# A nanobody against tellurite methyltransferase

The target was tellurite methyltransferase from Planctomycetia.

Target sequence: MSDVLGRETFESIYAGTPAWDIGRPQRALVEVADRVTGTVLDAGCGTGENALFFAGRGHPVLGIDFLEGPIMESRRKAEERGLDAEFARMDALTLLGLDRHFDTVIDSGLFHVFSDEDRARYVAGLAHVTSPGGRLFLL

Starting nanobody, numbered sequentially rather than by an antibody scheme: QVQLVESGGGLVQAGGSLRLSCAASGSLSSVDQMGWYRQAPGKQRELVAAILSRGWTLYADSVKGRFTLSRDNAKNTVYLQMNSLKPEDTAVYYCNVLKGDNYWGQGTQVTVSS

Structure prediction before any mutation:
């Protein structure tokens, strides 16, 4: 039986302001910012703070989340802050179908929420979208 | 608000082709997502193909290489060219737009006979 969190669970959490949504980027990413290079994928971007941090540093960024609400909020923040960041509603388990590659791929908390089967599919997707010589950061 | 009109569904023999169209009311921008999902009887609705923000494309593995998604911005229309159709492609196909909110069409039936 799969132990992954479902859409309803995530939608319930994002109906309010979740405890981990502090309105700013995660400290761990700020501390490693100098190691982030080139184009950036933020998998599980939530309401966009990590993606927007890297966009502000000049990286081309795509943030993905499977929930509409977080993506709409991320886009609103990008517009308000004048940042050129891209956000898309996408199930991270479909990354194998994305014809695009990134120099840095960031997992923002998705790796640990998947079942073993879904996690394997997710990792294959992350590998697919990572450019040769690219880097993956798991948070 | 956005209204979506799908067309182009129908009955086709295996190996055949169909082209689905989805026309959207109102203006769509480069950040808006448009795409196609499908639902076979007794199954969950699944992604078929989408144009993400800024024109990037996403295809389900089961249709990659057989289906081609394209967009005519002047007509606010997205097309799904479906080639080499198989009986397992039989489903109701739904157009979807993500623009400030999540919009769905009424669906168009595609039936592929062997």
């Amino acid at each position: 039986m799969s132990d992954v969190l479902g859409r309803e669970t995530f939608e319930s959490i994002y109906a309010g302001t979740p405890a981990w949504d502090i309105g700013r980027p995660q400290r761990a990413l700020v501390e490693v910012a100098d190691r982030v290079t080139g184009t950036v994928l933020d998998a599980g971007c939530g309401t966009g703070e990590n993606a927007l941090f890297f966009a502000g540093r000049g990286h081309p960024v795509l943030g993905i989340d499977f929930l509409e609400g977080p993506i709409m909020e991320s886009r609103r923040k990008a517009e308000e802050r004048g940042l050129d960041a891209e956000f898309a509603r996408m199930d991270a388990l479909t990354l194998l179908g994305l014809d695009r590659h990134f120099d840095t791929v960031i997992d923002s908390g998705l790796f640990h929420v998947f079942s073993d089967e879904d996690r394997a599919r997710y990792v294959a997707g992350l590998a697919h979208v990572t450019s040769p010589g690219g880097r993956l950061f798991l948070l | 608000q956005v209204q979506l009109v799908e067309s182009g569904g129908g009955l086709v023999q295996a190996g055949g082709s169909l082209r689905l169209s989805c026309a959207a009311s109102g203006s769509l921008s480069s950040v808006d997502q448009m795409g196609w999902y499908r639902q076979a009887p007794g199954k969950q609705r699944e992604l078929v193909a989408a144009i993400l923000s800024r024109g990037w494309t996403l295809y389900a593995d089961s249709v990659k290489g057989r289906f081609t998604l394209s967009r005519d911005n002047a007509k606010n229309t997205v097309y799904l060219q479906m080639n080499s159709l198989k009986p397992e492609d039989t489903a109701v196909y739904y157009c979807n737009v993500l623009k400030g909110d999540n919009y769905w069409g009424q669906g168009t039936q595609v039936t592929v006979s062997s």

Every structure and every effect on binding described here was computed, not measured.

## Round 1: L to M at position 98

In the starting design, our first reference, L98 of CDR3 lay against the target's E68, M72 and R89. With methionine there, predicted binding was essentially preserved. M98 leaned on target R75 instead, so a flexible hydrophobic side chain seemed tolerable without offering an advantage. The reference stood.

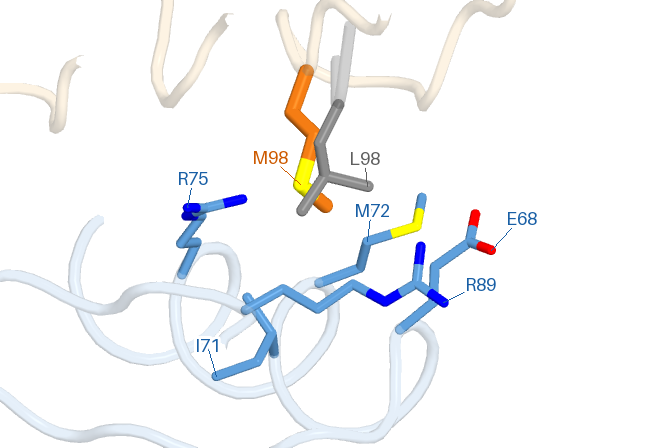
L to M at position 98 beside target E68, I71, M72, R75 and R89, with the old side chain gray, the new one orange and target residues blue. Dashes in these pictures mark polar contacts in a single prediction; some don't hold up in repeat predictions, and the text doesn't count them.

## Round 2: L to Y at position 58

Binder L58, in CDR2, rested on the target's M90, T94, G97 and L98. The predicted change with tyrosine was a large decrease in binding, and leucine stayed. The variant had no reliable pose; perhaps the ring was too bulky for this mostly nonpolar patch.

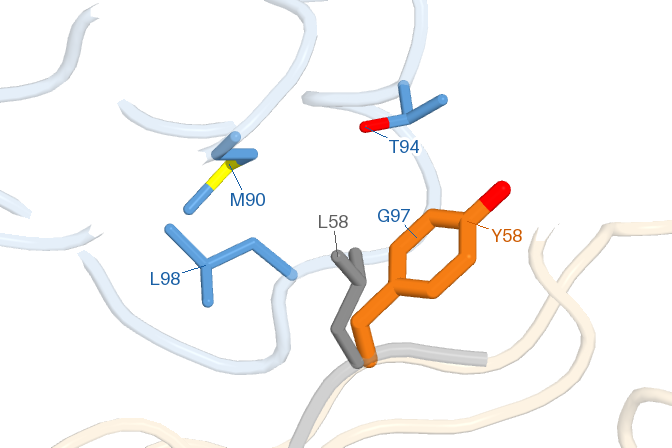
L to Y at position 58, laid onto the reference pose near target M90, T94, G97 and L98.

## Round 3: L to H at position 58

The same leucine, on the same patch, became histidine. Compared with the reference, this binder showed a large loss of predicted affinity and was dropped. Again no convincing complex emerged, suggesting that a smaller, polar ring was no substitute for an aliphatic side chain either.

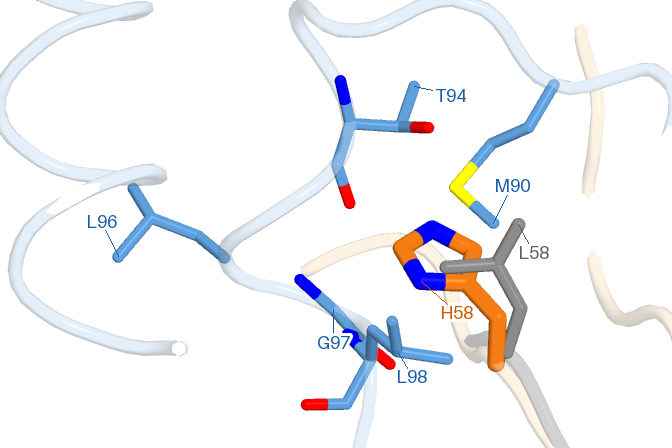
L to H at position 58, laid onto the reference pose near target M90, T94, L96, G97 and L98.

## Round 4: W to R at position 56, L to E at 98, D to I at 101

Binder W56 lay against target R100, binder L98 against E68, M72 and R89, and binder D101 grazed M72. Predicted binding was severely impaired, and the set was discarded. The pose was uncertain. Arginine near R100 and glutamate near E68 could both have been repelled, but neither was tested alone.

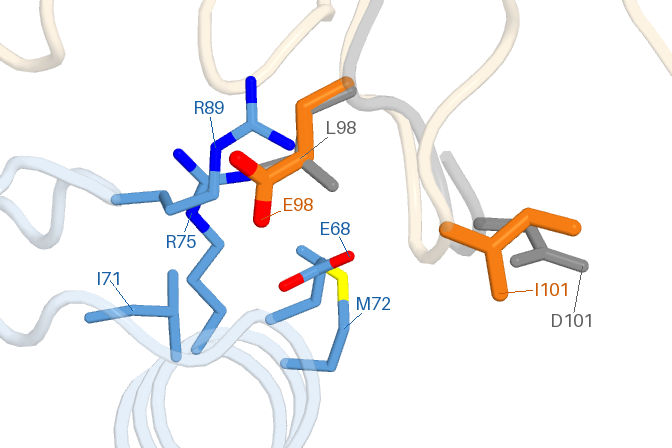
L to E at position 98 and D to I at 101, laid onto the reference pose near target E68, I71, M72, R75 and R89.

## Round 5: N to D at position 102

N102 of CDR3 hydrogen-bonded to target E68 and R89. Aspartate brought an increase in predicted binding and gave a new reference. D102 formed a salt bridge with R89, which apparently outweighed having the like-charged E68 close by. Elsewhere, binder D32 gained a salt bridge to target R75.

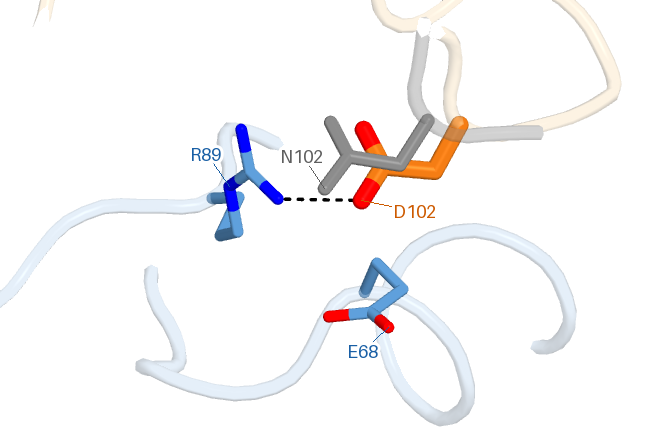
N to D at position 102, with target E68 and R89.

## Round 6: Q to L at position 33

Q33 of CDR1 touched target A88 and hydrogen-bonded to the backbone of R89. Against the reference, the leucine variant lost much of its predicted affinity, so glutamine remained. No dependable pose was found. Leucine's side chain cannot hydrogen-bond, and probably left that backbone without a partner.

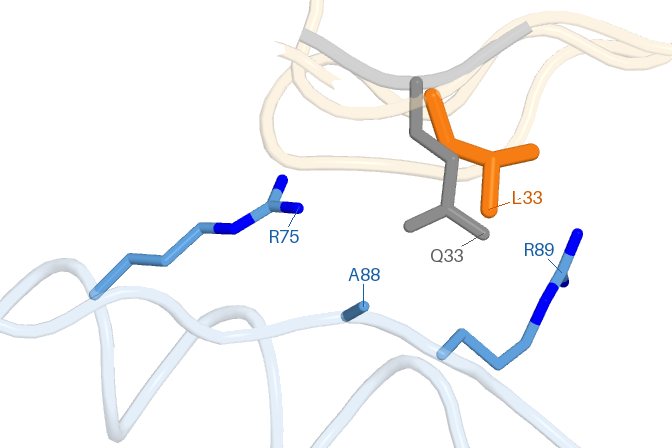
Q to L at position 33, laid onto the reference pose near target R75, A88 and R89.

## Round 7: S to K at position 53, W to F at 56, D to E at 101

Binder S53 hydrogen-bonded to target E86, W56 met R100, and D101 skimmed M72. Modelled binding was badly weakened, and the reference held. The pose shifted: K53 hardly reached E86, F56 contacted L62, E86 and R100, and E101 had no steady partner. Binder L58 also came away from target M90 and G97. The rearrangement may explain the loss, but no single mutation could be blamed.

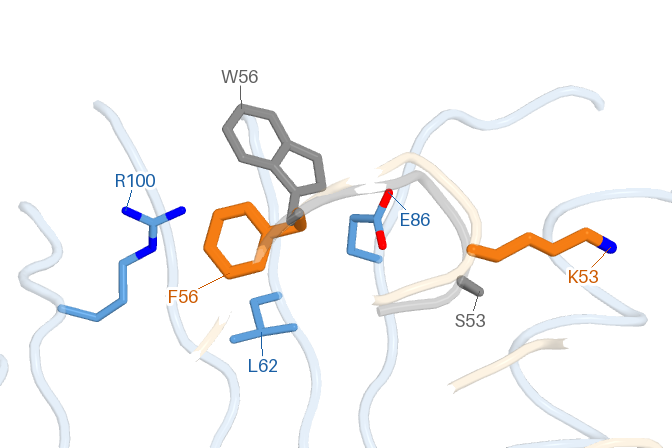
W to F at position 56 and S to K at 53, with the old binder laid onto the new pose near target L62, E86 and R100.

## Round 8: V to D at position 31

V31 of CDR1 had no steady target contact in the reference. The computed effect of aspartate was an increase in binding, and it was carried forward. D31 made a backbone hydrogen bond to target R75, while binder D32 lost its salt bridge there. An acid plausibly suited the arginine's surroundings, though this exchange of contacts did not fully explain the gain.

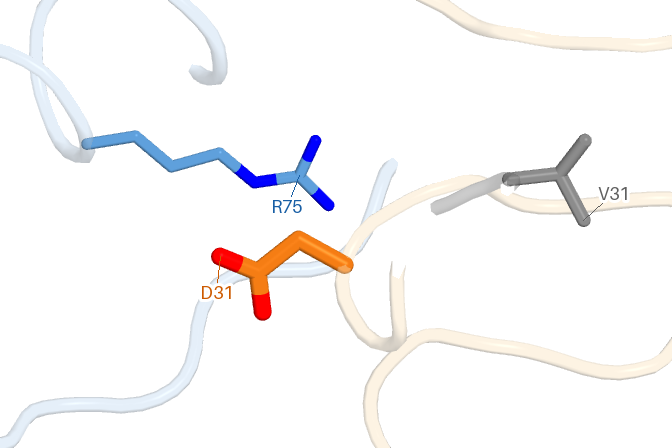
V to D at position 31, with the old binder laid onto the new pose near target R75.

## Round 9: L to F at position 52, K to D at 99

Binder L52 sat against target A88, and K99 had no consistent partner. The double mutant gained predicted affinity over the reference and replaced it. F52 still covered A88, and D99 brushed M72 and R75. Framework residues Y37 and K64 gained hydrogen bonds to target R89 and the G97 backbone, respectively. A larger nonpolar face or the charge reversal near R75 could have helped; their contributions were not separated.

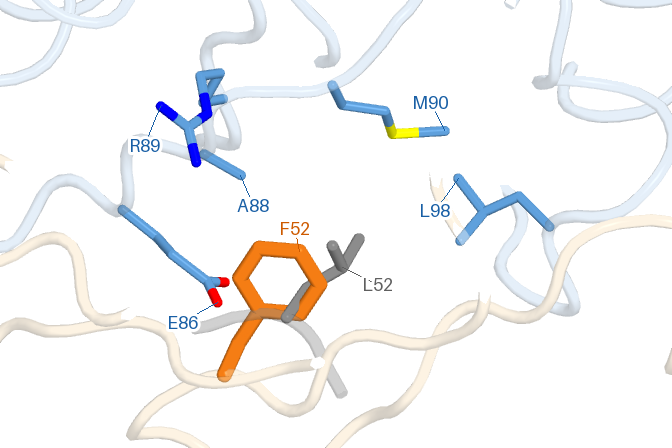
L to F at position 52, with target E86, A88, R89, M90 and L98.

## Round 10: G to K at position 100

G100 of CDR3 only grazed target M72. With lysine, predicted binding was strongly impaired, and the mutation was set aside. K100 scarcely touched target E68, while the hydrogen bonds from binder Y37 and K64 disappeared. The cost may have come from disturbing the wider interface in this sequence background.

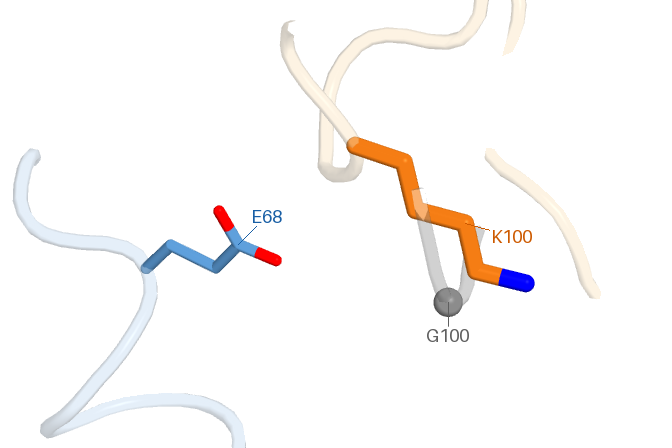
G to K at position 100, with the old binder laid onto the new pose near target E68.

## Round 11: Q to W at position 33

Binder Q33 now hydrogen-bonded to target R75 and to the R89 backbone. Tryptophan produced a large decrease in expected binding and was not kept. The pose was unreliable, as with leucine, suggesting that neither hydrophobic residue could replace the amide's hydrogen bonding.

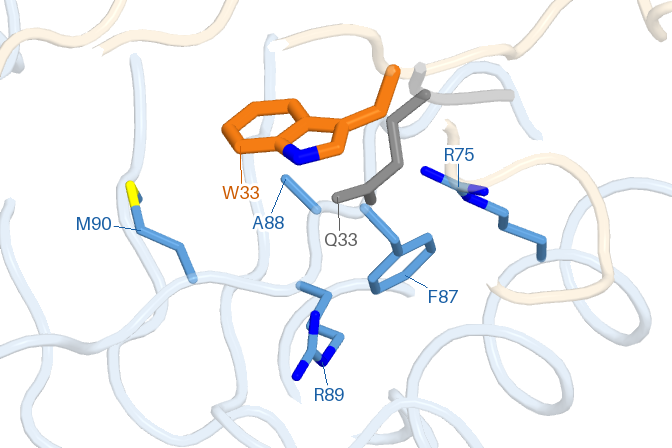
Q to W at position 33, with target R75, F87, A88, R89 and M90.

## Round 12: D to E at position 101

Binder D101 made only glancing contact with target M72. The glutamate variant showed essentially the same predicted affinity as the reference, which stayed. E101 touched M72 just as lightly, as one might expect of a peripheral position.

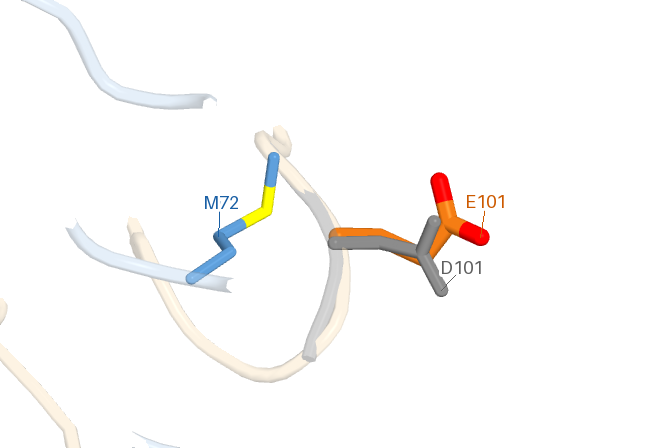
D to E at position 101, with target M72.

## Round 13: L to P at position 58, D to V at 102

Binder L58 rested on target M90, and D102 held its salt bridge to R89. Predicted binding was greatly reduced, and both mutations were dropped. There was no trustworthy pose. Proline might have distorted the backbone and valine could not pair with R89, so either could have been responsible.

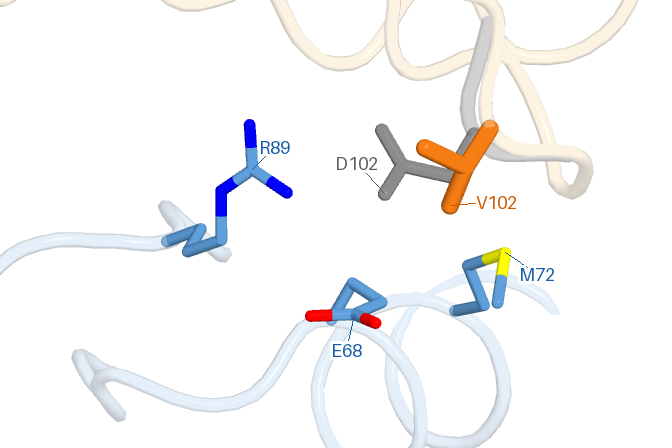
D to V at position 102, laid onto the reference pose near target E68, M72 and R89.

## Round 14: D to H at position 32, M to R at 34, G to K at 100

Binder D32 lightly touched target R75, M34 had no steady contact, and G100 skimmed M72. Together the mutations increased predicted binding, and this became the reference. The new side chains did little directly: H32 brushed R75, R34 found no lasting partner, and K100 grazed M72 and E79.

However, binder D31 gained a hydrogen bond to the target's F87 backbone, and binder L98 reached I71, so the benefit was probably indirect. Since K100 alone had fared poorly in round 10, its effect seemed to depend on the accompanying mutations.

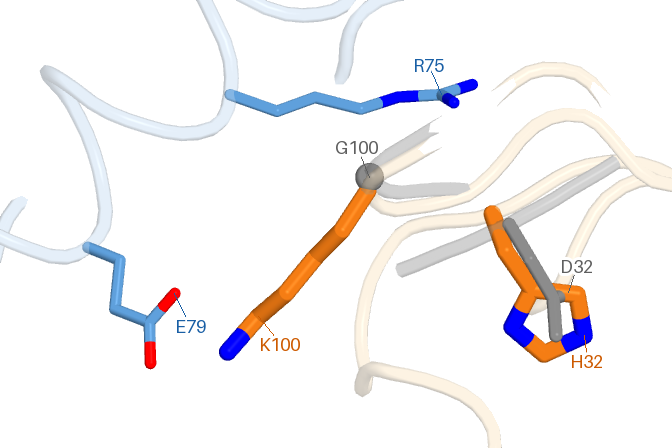
G to K at position 100 and D to H at 32, with target R75 and E79.

## Round 15: D to F at position 31, D to K at 99

Binder D31 by now formed a salt bridge with target R75 and hydrogen-bonded to the F87 backbone, despite lying near E86; D99 brushed M72 and R75. Relative to the reference, the variant suffered a large loss of predicted affinity and was rejected. F31 made no steady contact, and K99 only skimmed M72. Losing the D31 network was a likely cause, although the lysine may have contributed.

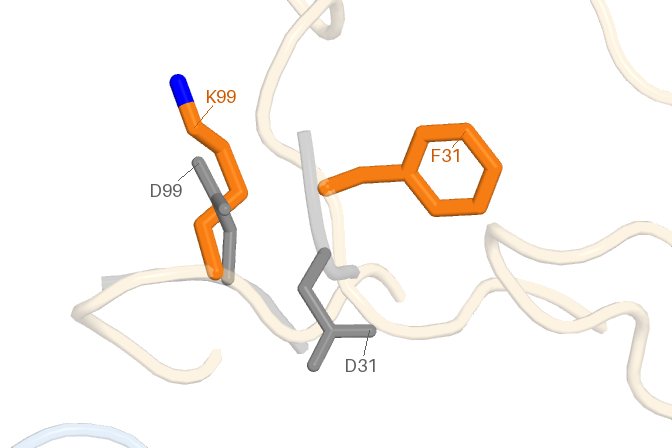
D to F at position 31 and D to K at 99, with the old binder laid onto the new pose and no target residue close enough to draw.

## The final design

The round 14 design was best overall, with a confidently modelled interface and far better predicted binding than the start. It carried D31, H32, R34, F52, D99, K100 and D102.

Final sequence: QVQLVESGGGLVQAGGSLRLSCAASGSLSSDHQRGWYRQAPGKQRELVAAIFSRGWTLYADSVKGRFTLSRDNAKNTVYLQMNSLKPEDTAVYYCNVLDKDDYWGQGTQVTVSS

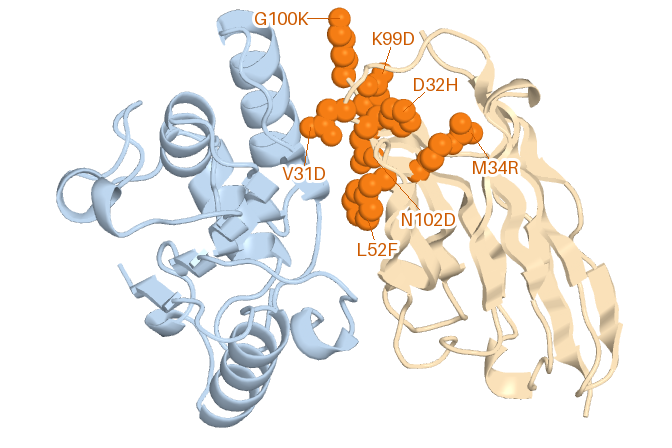
The final complex, with the target pale blue, the binder pale orange and side chains that differ from the start as orange spheres.

## What this target wants

The predictions favored acidic and polar partners for the target's R75 and R89. Binder D31 paired with R75 and D102 with R89, Q33 hydrogen-bonded to both residues, and Y37 and N96 added bonds to R89. Binder R54 supplied a complementary charge for target D84, though it was never varied.

Nonpolar contacts completed the modelled interface: binder F52 on target A88, L58 on M90, and W56 across L62, A88, M90, L98 and R100. On the target's helix, binder L98 met I71 and M72, and methionine served about as well at that binder position.

The predictions argued against hydrophobic replacements for Q33, rings at position 58, and lysine at 100 on its own. Combinations that removed W56 or the acids at 31 and 102 also fared poorly, though individual blame remained uncertain.